The target was acyl carrier protein from Pseudomonadota: MSDTPIRDTVLRALGEAVPDADVGHLDPDRRLRDQLDYFDSIDFLNFVEGLHKAFNLDIPERDYPQLATLAGCIDYLQTRLAAR

The starting binder was a nanobody, numbered here sequentially along its chain: QVQLVESGGGSVQAGGSLRLSCAASGSTSSIHIVGWFRQAPGKEREGVAALNVGSLRTYYANSVKGRFTVSLDNAKNTVYLQMNSLKPEDTALYYCAAEVDKDRIGSFESLFDYWGQGTQVTVSA

Modelled complex:
Amino acid sequence: MSDTPIRDTVLRALGEAVPDADVGHLDPDRRLRDQLDYFDSIDFLNFVEGLHKAFNLDIPERDYPQLATLAGCIDYLQTRLAAR
Amino acid sequence: QVQLVESGGGSVQAGGSLRLSCAASGSTSSIHIVGWFRQAPGKEREGVAALNVGSLRTYYANSVKGRFTVSLDNAKNTVYLQMNSLKPEDTALYYCAAEVDKDRIGSFESLFDYWGQGTQVTVSA
């Protein structure tokens, strides 16, 4: 199981998109926007761009709802990476 | 209610520059993000750049990074898109859009509540 590298990479991308965020205490099942002081549409887009770069993976806009939680991000990325 | 009017479009040769303006009126204090989108013939509309008007944080699509710059003039309630090193692939109808509801999740286009009518940019080889 390689969840830890995916999780670490997701958290790094999130911290880069929102430099002041405390990414160390996220509830994986709550929405990212509900746990961060500031997480607007710009932050989300920069986060997705960070994931695109880190995983060399195109993330179509129709899939964005699957990225609302940390657990969702990990599950989505696991699925997409396994299929390539 | 917010009204957005784009201007500054036109025709240029490859390598040229244009600056687009997005003038906002109405309930402008409610605007959190202004975005620029474009739609080329036969293609889906795509996000190009965006700016949070308070924090000044920005987003750029990979295809325009380093060539386009978004900026704000608060005194004029106007957001600009400076487009440098233009390529024929940048030919499109360019729209500005405003987001007033921070809680929405969805496609980039669906995050924006108000839209301008667009301004044409044509880049010839």

Nothing was tested in the laboratory, and all structures and effects on binding are computed predictions.

The Ile33→Lys mutation in the binder's CDR1 ranked worse than the starting design, which remained the parent. Ile33 had rested against target Asp40, Ser41 and Ile42, where a loop runs into a helix, whereas the lysine variant could not be placed reliably on the target. Any attraction to target Asp40 apparently did not make up for the loss of a compact hydrophobic side chain.

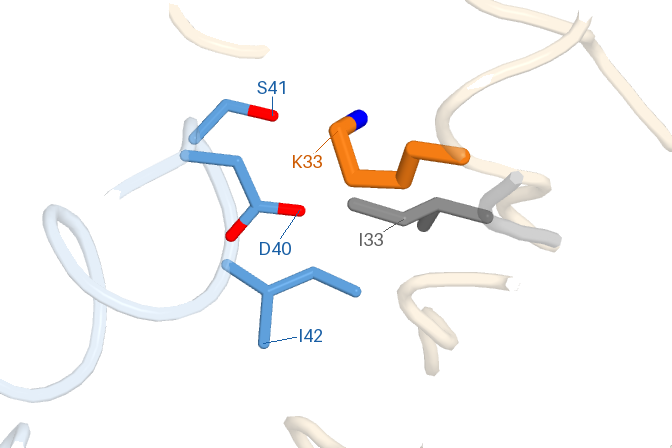
Binder Ile33→Lys is shown with target Asp40, Ser41 and Ile42, with the old side chain in gray, the new one in orange and target residues in blue. In every panel, a dashed line is a polar contact in that particular model; the text counts only contacts that most of the models share.

A variant combining Ala50→Phe and Asn52→Lys in CDR2 with Glu99→Arg in CDR3 also ranked worse. In the parent, Ala50 grazed target Ile42, Asn52 hydrogen-bonded to target Asp40, and Glu99 hydrogen-bonded to target Ser41. No dependable complex emerged for the variant. The larger side chains may have crowded this stretch of the target, although their effects could not be separated.

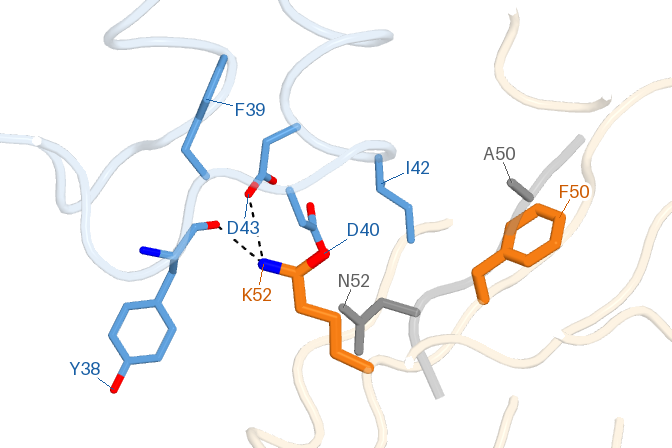
Binder Asn52→Lys and Ala50→Phe are shown near target Asp40, Ile42 and Asp43.

Ser107→Trp in CDR3 left the ranking about the same and was not kept. The serine had lain against target Glu61, while the tryptophan lay against target Tyr64 and Pro65. Those rings are natural partners for an indole, but exchanging one contact for the other seemed to bring no net benefit.

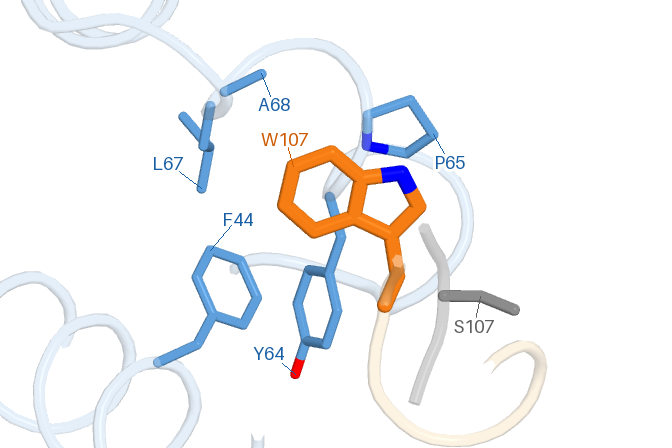
Binder Ser107→Trp is shown near target Phe44, Tyr64 and Pro65, with the old binder laid onto the new pose.

With Ile33→Leu, the binder ranked worse than the parent. Isoleucine's fit against target Asp40, Ser41 and Ile42 gave way to an uncertain binding mode. Leucine has the same size and similar hydrophobicity but branches one carbon farther from the backbone, which suggested that shape mattered at this position.

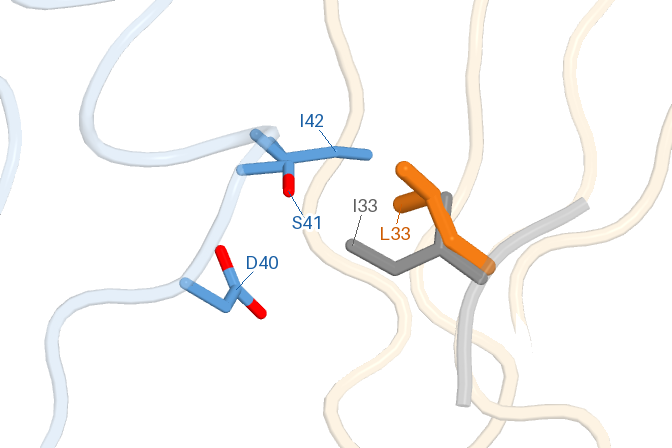
Binder Ile33→Leu is shown beside target Asp40, Ser41 and Ile42.

Together, Thr58→Ser in CDR2 and Glu99→Ile and Ile105→Leu in CDR3 ranked about level with the parent and were not carried forward. Ser58 preserved a backbone hydrogen bond with target Asn46, and Leu105 leaned on target Arg33 as isoleucine had. Ile99 lost the hydrogen bond to target Ser41 and only brushed that residue, while binder Phe108 gained contact with it and binder Ile33 lost contact. The Glu99 hydrogen bond therefore appeared dispensable in this combination.

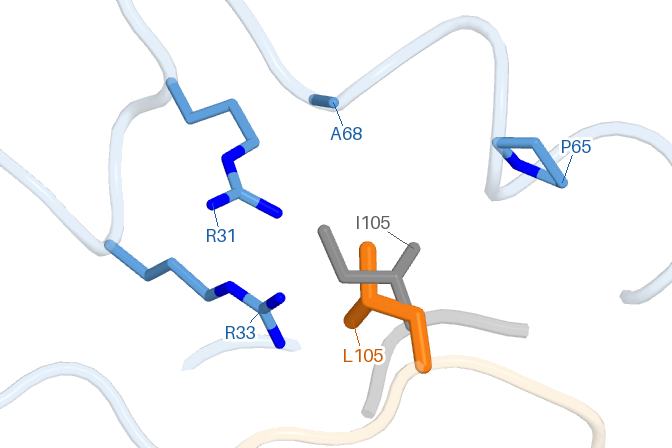
Binder Ile105→Leu is shown with target Arg31, Arg33, Pro65 and Ala68.

The variant carrying Asn52→Tyr, Glu99→Ser and Phe108→Ile ranked worse. It altered the binder's hydrogen-bonding partners for target Asp40 and Ser41, along with the CDR3 phenylalanine that touched target Leu45 and made a backbone hydrogen bond with target Glu61. The resulting pose was too uncertain to show which change was responsible.

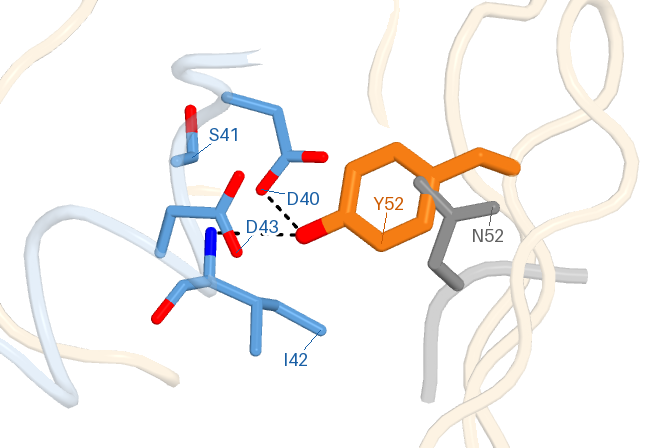
Binder Asn52→Tyr is shown near target Asp40, Ser41, Ile42 and Asp43.

Ile33→Gln ranked worse than the parent as well. Glutamine could in principle have hydrogen-bonded to target Asp40 or Ser41, but no well-defined complex was predicted. A flexible polar side chain was probably a poor substitute for isoleucine next to the hydrophobic target Ile42.

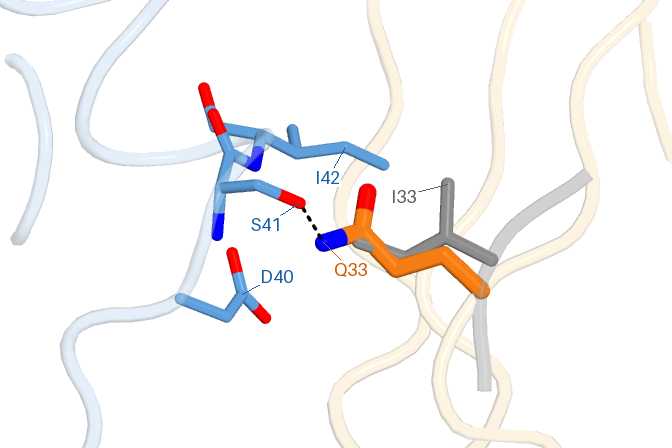
Binder Ile33→Gln is shown with target Asp40, Ser41 and Ile42.

Introducing Glu99→Phe, Lys102→Arg and Asp103→Glu into CDR3 gave a variant that ranked worse. In the parent, Glu99 bonded to target Ser41, while target Arg33 had a glancing contact with Lys102 and a backbone hydrogen bond with Asp103. The variant had no trustworthy pose. Phenylalanine was the most drastic substitution, since the other two conserved charge, but it was not tested alone.

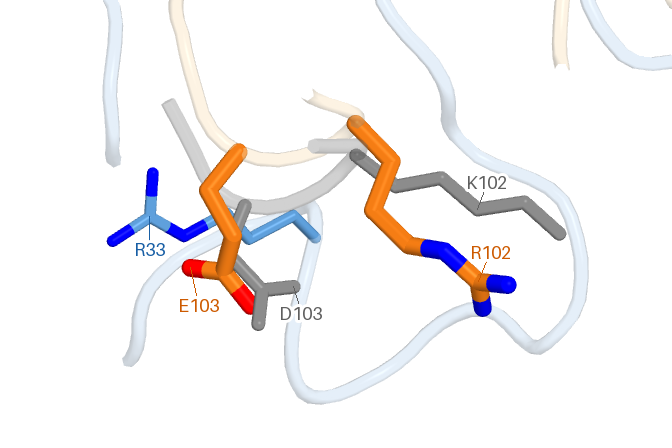
Binder Asp103→Glu and Lys102→Arg are shown beside target Arg33.

The combination of Asn52→Leu, Glu99→Arg and Asp103→Leu likewise ranked worse. The original residues had formed hydrogen bonds with target Asp40, Ser41 and Arg33, respectively, and the new contacts could not be assigned with confidence. Leucine's side chain cannot hydrogen-bond, and the shift toward positive charge may have been unfavorable near target Arg33.

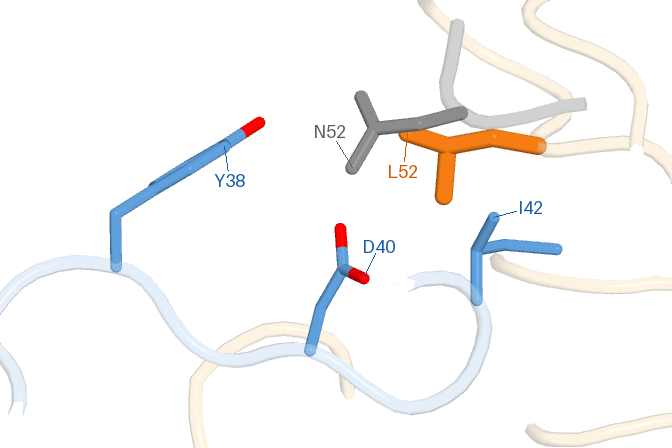
Binder Asn52→Leu is shown with target Tyr38, Asp40 and Ile42.

On its own, Tyr59→Leu in CDR2 ranked worse than the parent. The tyrosine had covered target Ile42 and Leu45, about one helical turn apart, and the leucine variant found no reliable placement. Although leucine is hydrophobic, it may have lacked the reach and flat surface needed to span this patch.

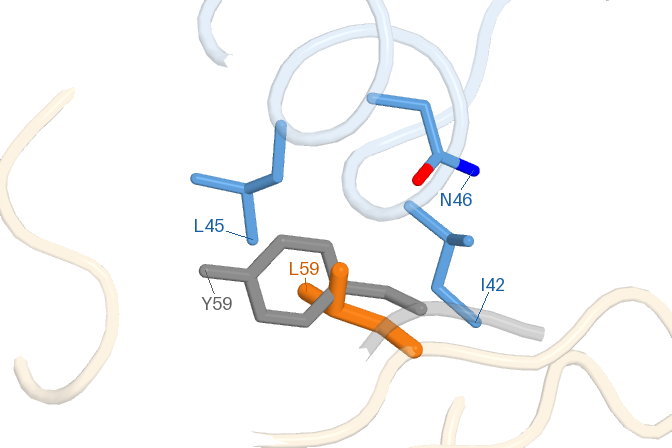
Binder Tyr59→Leu is shown against target Ile42, Leu45 and Asn46.

Leu111→Val in CDR3 ranked better, and this variant became the parent. Leucine had sat against target Ser41, whereas valine met target Phe44 and Tyr64 in a shifted pose. The binder's framework gained contacts, with Phe37 against target Glu61 and Glu44 against target Pro60 and Arg62. In exchange, binder Asp103 lost its backbone hydrogen bond with target Arg33, binder Ile105 no longer nestled against that arginine, and binder Phe108 left target Leu45. The shorter side chain plausibly let the nanobody settle differently, with aromatic neighbors that suited a nonpolar residue better than serine had.

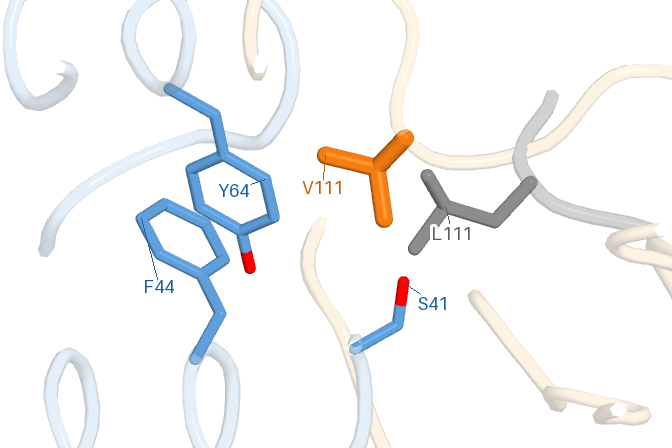
Binder Leu111→Val is shown with target Ser41, Phe44 and Tyr64.

Against this parent, Lys102→Pro ranked worse. Lys102 had no stable partner on the target, while Pro102 and binder Arg104 both formed backbone hydrogen bonds with target Arg33. The pose moved again, giving binder Thr58 a backbone hydrogen bond with target Asn46 and bringing binder Ser107 against target Glu61. However, binder Phe37 and Glu44 lost their packing on target Pro60, Glu61 and Arg62, which suggested that these framework contacts were worth more than the added bonds.

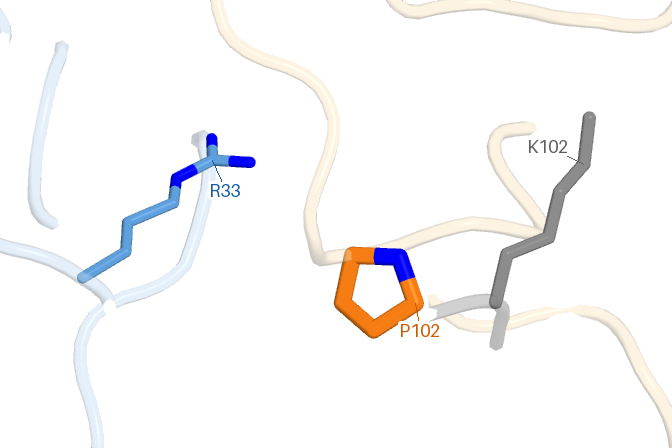
Binder Lys102→Pro is shown beside target Arg33, with the old binder laid onto the new pose.

The charge reversal Glu99→Lys ranked far worse. In the Val111 parent, Glu99 formed a salt bridge with target Arg33 in addition to its hydrogen bond with target Ser41, and the variant yielded no convincing complex. Lysine presumably replaced the attraction to that arginine with repulsion, and its charged amine could not accept a hydrogen bond.

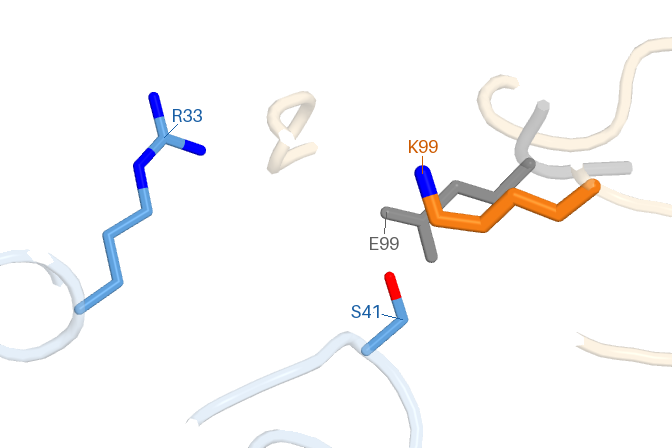
Binder Glu99→Lys is shown with target Arg33 and Ser41.

A variant with His32→Arg in CDR1 and Asn52→Thr and Tyr59→Trp in CDR2 ranked worse. His32 had skimmed target Tyr38 and Asp40, but Arg32 made no lasting contact. Thr52 touched target Ile42 instead of hydrogen-bonding to target Asp40. Trp59 kept the contacts with target Ile42, Leu45 and Asn46 and added a hydrogen bond to the last of these, but it lost contact with target Glu49, whose backbone hydrogen bond with binder Asn62 also disappeared. The losses at the two acidic residues may have outweighed the gains, though no single mutation could be blamed.

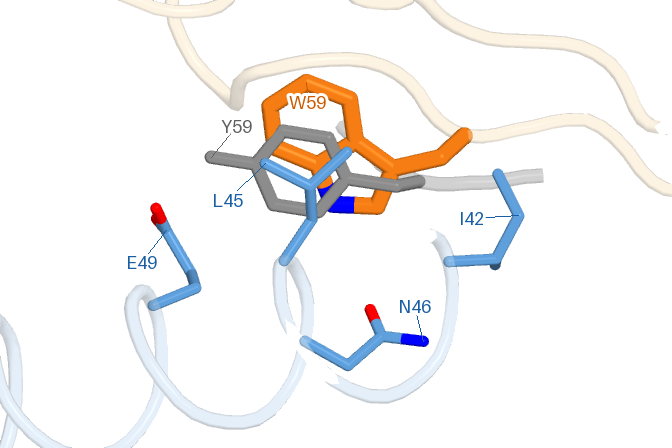
Binder Tyr59→Trp is shown against target Ile42, Leu45, Asn46 and Glu49.

Ile33→Arg ranked far worse than the parent. Isoleucine still lay against target Asp40, Ser41 and Ile42 in the parent's pose, and with arginine the binder's position became uncertain. As with lysine, a long cationic side chain seemed unsuited to this site despite the nearby aspartate.

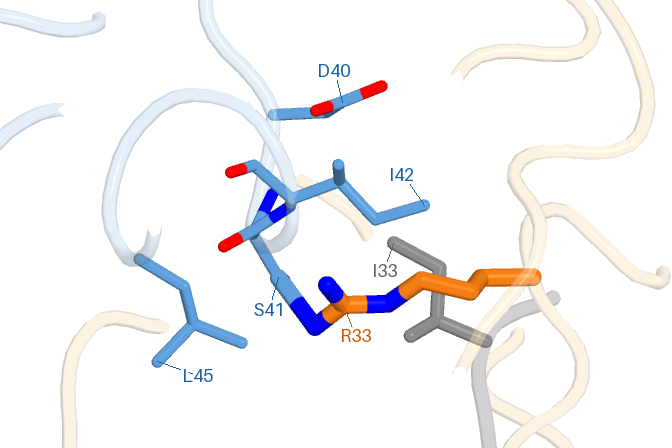
Binder Ile33→Arg is shown near target Asp40, Ser41, Ile42 and Leu45.

The aromatic substitution Ile33→Tyr also ranked far worse. No reliable arrangement replaced isoleucine's contacts with target Asp40, Ser41 and Ile42. The ring may have been too bulky, in keeping with a closely fitted site that had not accepted even leucine.

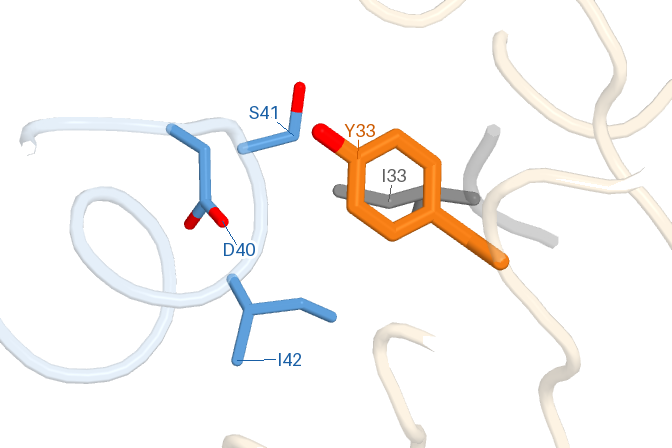
Binder Ile33→Tyr is shown beside target Asp40, Ser41 and Ile42.

With Gly106→Tyr, Ser107→Asn and Ser110→Gly in CDR3, the variant ranked far better and became the parent. Gly106 had grazed target Arg31 and Arg33, whereas Tyr106 had no consistent partner. Asn107 replaced a slight contact with target Arg33 by backbone hydrogen bonds with both arginines. Position 110, previously unengaged, gained a backbone hydrogen bond with target Ser41. Elsewhere, binder Phe108 met target Pro65 and binder Glu109 met target Phe39, although binder Arg104 approached the like-charged target Arg33 and binder Arg45 lost its main-chain hydrogen bond with target Glu61. Glycine permits backbone angles that other residues disfavor and may have let the loop seat more closely, but this variant did not isolate its effect.

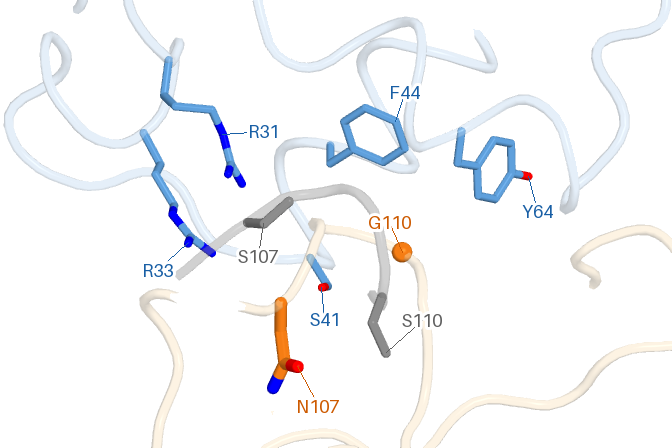
Binder Ser107→Asn and Ser110→Gly are shown with target Arg31, Arg33, Ser41, Phe44 and Tyr64.

Ile105→Thr, combined with the reversions Tyr106→Gly and Asn107→Ser, ranked better and was adopted. Ile105 had only brushed target Arg31 and Arg33, and Thr105 made no persistent contact. Gly106 again lightly touched target Arg33, while Ser107 kept the backbone hydrogen bond with target Arg31 but not the one with Arg33. Binder Arg45 recovered its main-chain bond with target Glu61, and binder Arg104 was no longer close to target Arg33, either of which could have helped. Tyr106 and Asn107 thus appeared unnecessary, making Gly110 the likeliest source of the preceding gain.

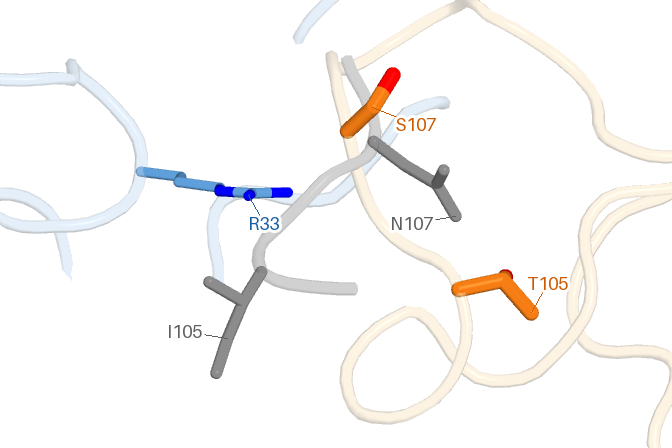
Binder Asn107→Ser and Ile105→Thr are shown beside target Arg33.

This variant was the best overall. It differed from the starting design by Ile105→Thr, Ser110→Gly and Leu111→Val, ranked far better than that design, and had a confidently predicted interface.

Its sequence was: QVQLVESGGGSVQAGGSLRLSCAASGSTSSIHIVGWFRQAPGKEREGVAALNVGSLRTYYANSVKGRFTVSLDNAKNTVYLQMNSLKPEDTALYYCAAEVDKDRTGSFEGVFDYWGQGTQVTVSA

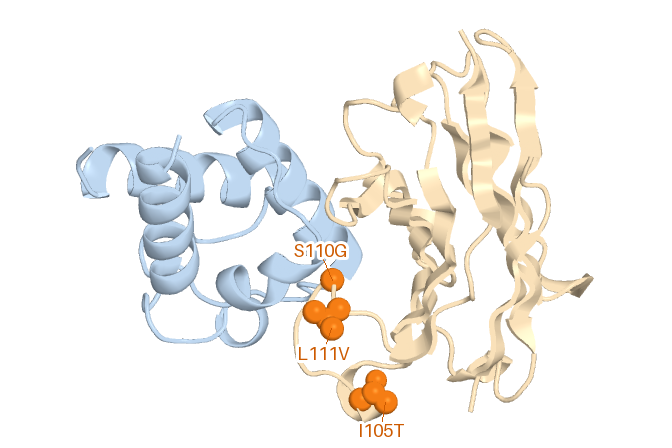
The whole final complex is shown with the target in pale blue, the binder in pale orange and the side chains that differ from the start as orange spheres.

Taken together, the predictions favored a binder closely fitted to the target's Asp40 and the helix that follows it. Binder position 33 called for the β-branched, hydrophobic isoleucine, which outranked lysine, leucine, glutamine, arginine and tyrosine. Tyrosine was preferred to leucine at position 59, where its ring lay on target Leu45 and Asn46 in the final model. Polar partners surrounded this packing: binder Asn52 hydrogen-bonded to target Asp40, binder Arg57 formed salt bridges with target Asp40 and Asp43, and binder Glu99 hydrogen-bonded to target Ser41. Support for Asn52 came only from combined mutations, and Arg57 was never varied.

In CDR3, the predictions favored small residues at positions 110 and 111, with glycine making a backbone hydrogen bond to target Ser41 and valine ending up against target Pro65. Beside them, the aromatic Phe108 covered target Pro65 and Ala68, and the acidic Glu109 paired with target Arg31 and Arg33. The preferred pose also engaged the framework, with binder Phe37 and Trp115 against target Glu61 and salt bridges from binder Glu44 to target Arg62 and from binder Arg45 to target Glu61. The roles of Glu109 and these framework residues rested on modelled contacts, since none was mutated. The changes to avoid, according to the predictions, were replacing Ile33, placing a positive charge at position 99, and adding loop hydrogen bonds at the expense of the framework's packing.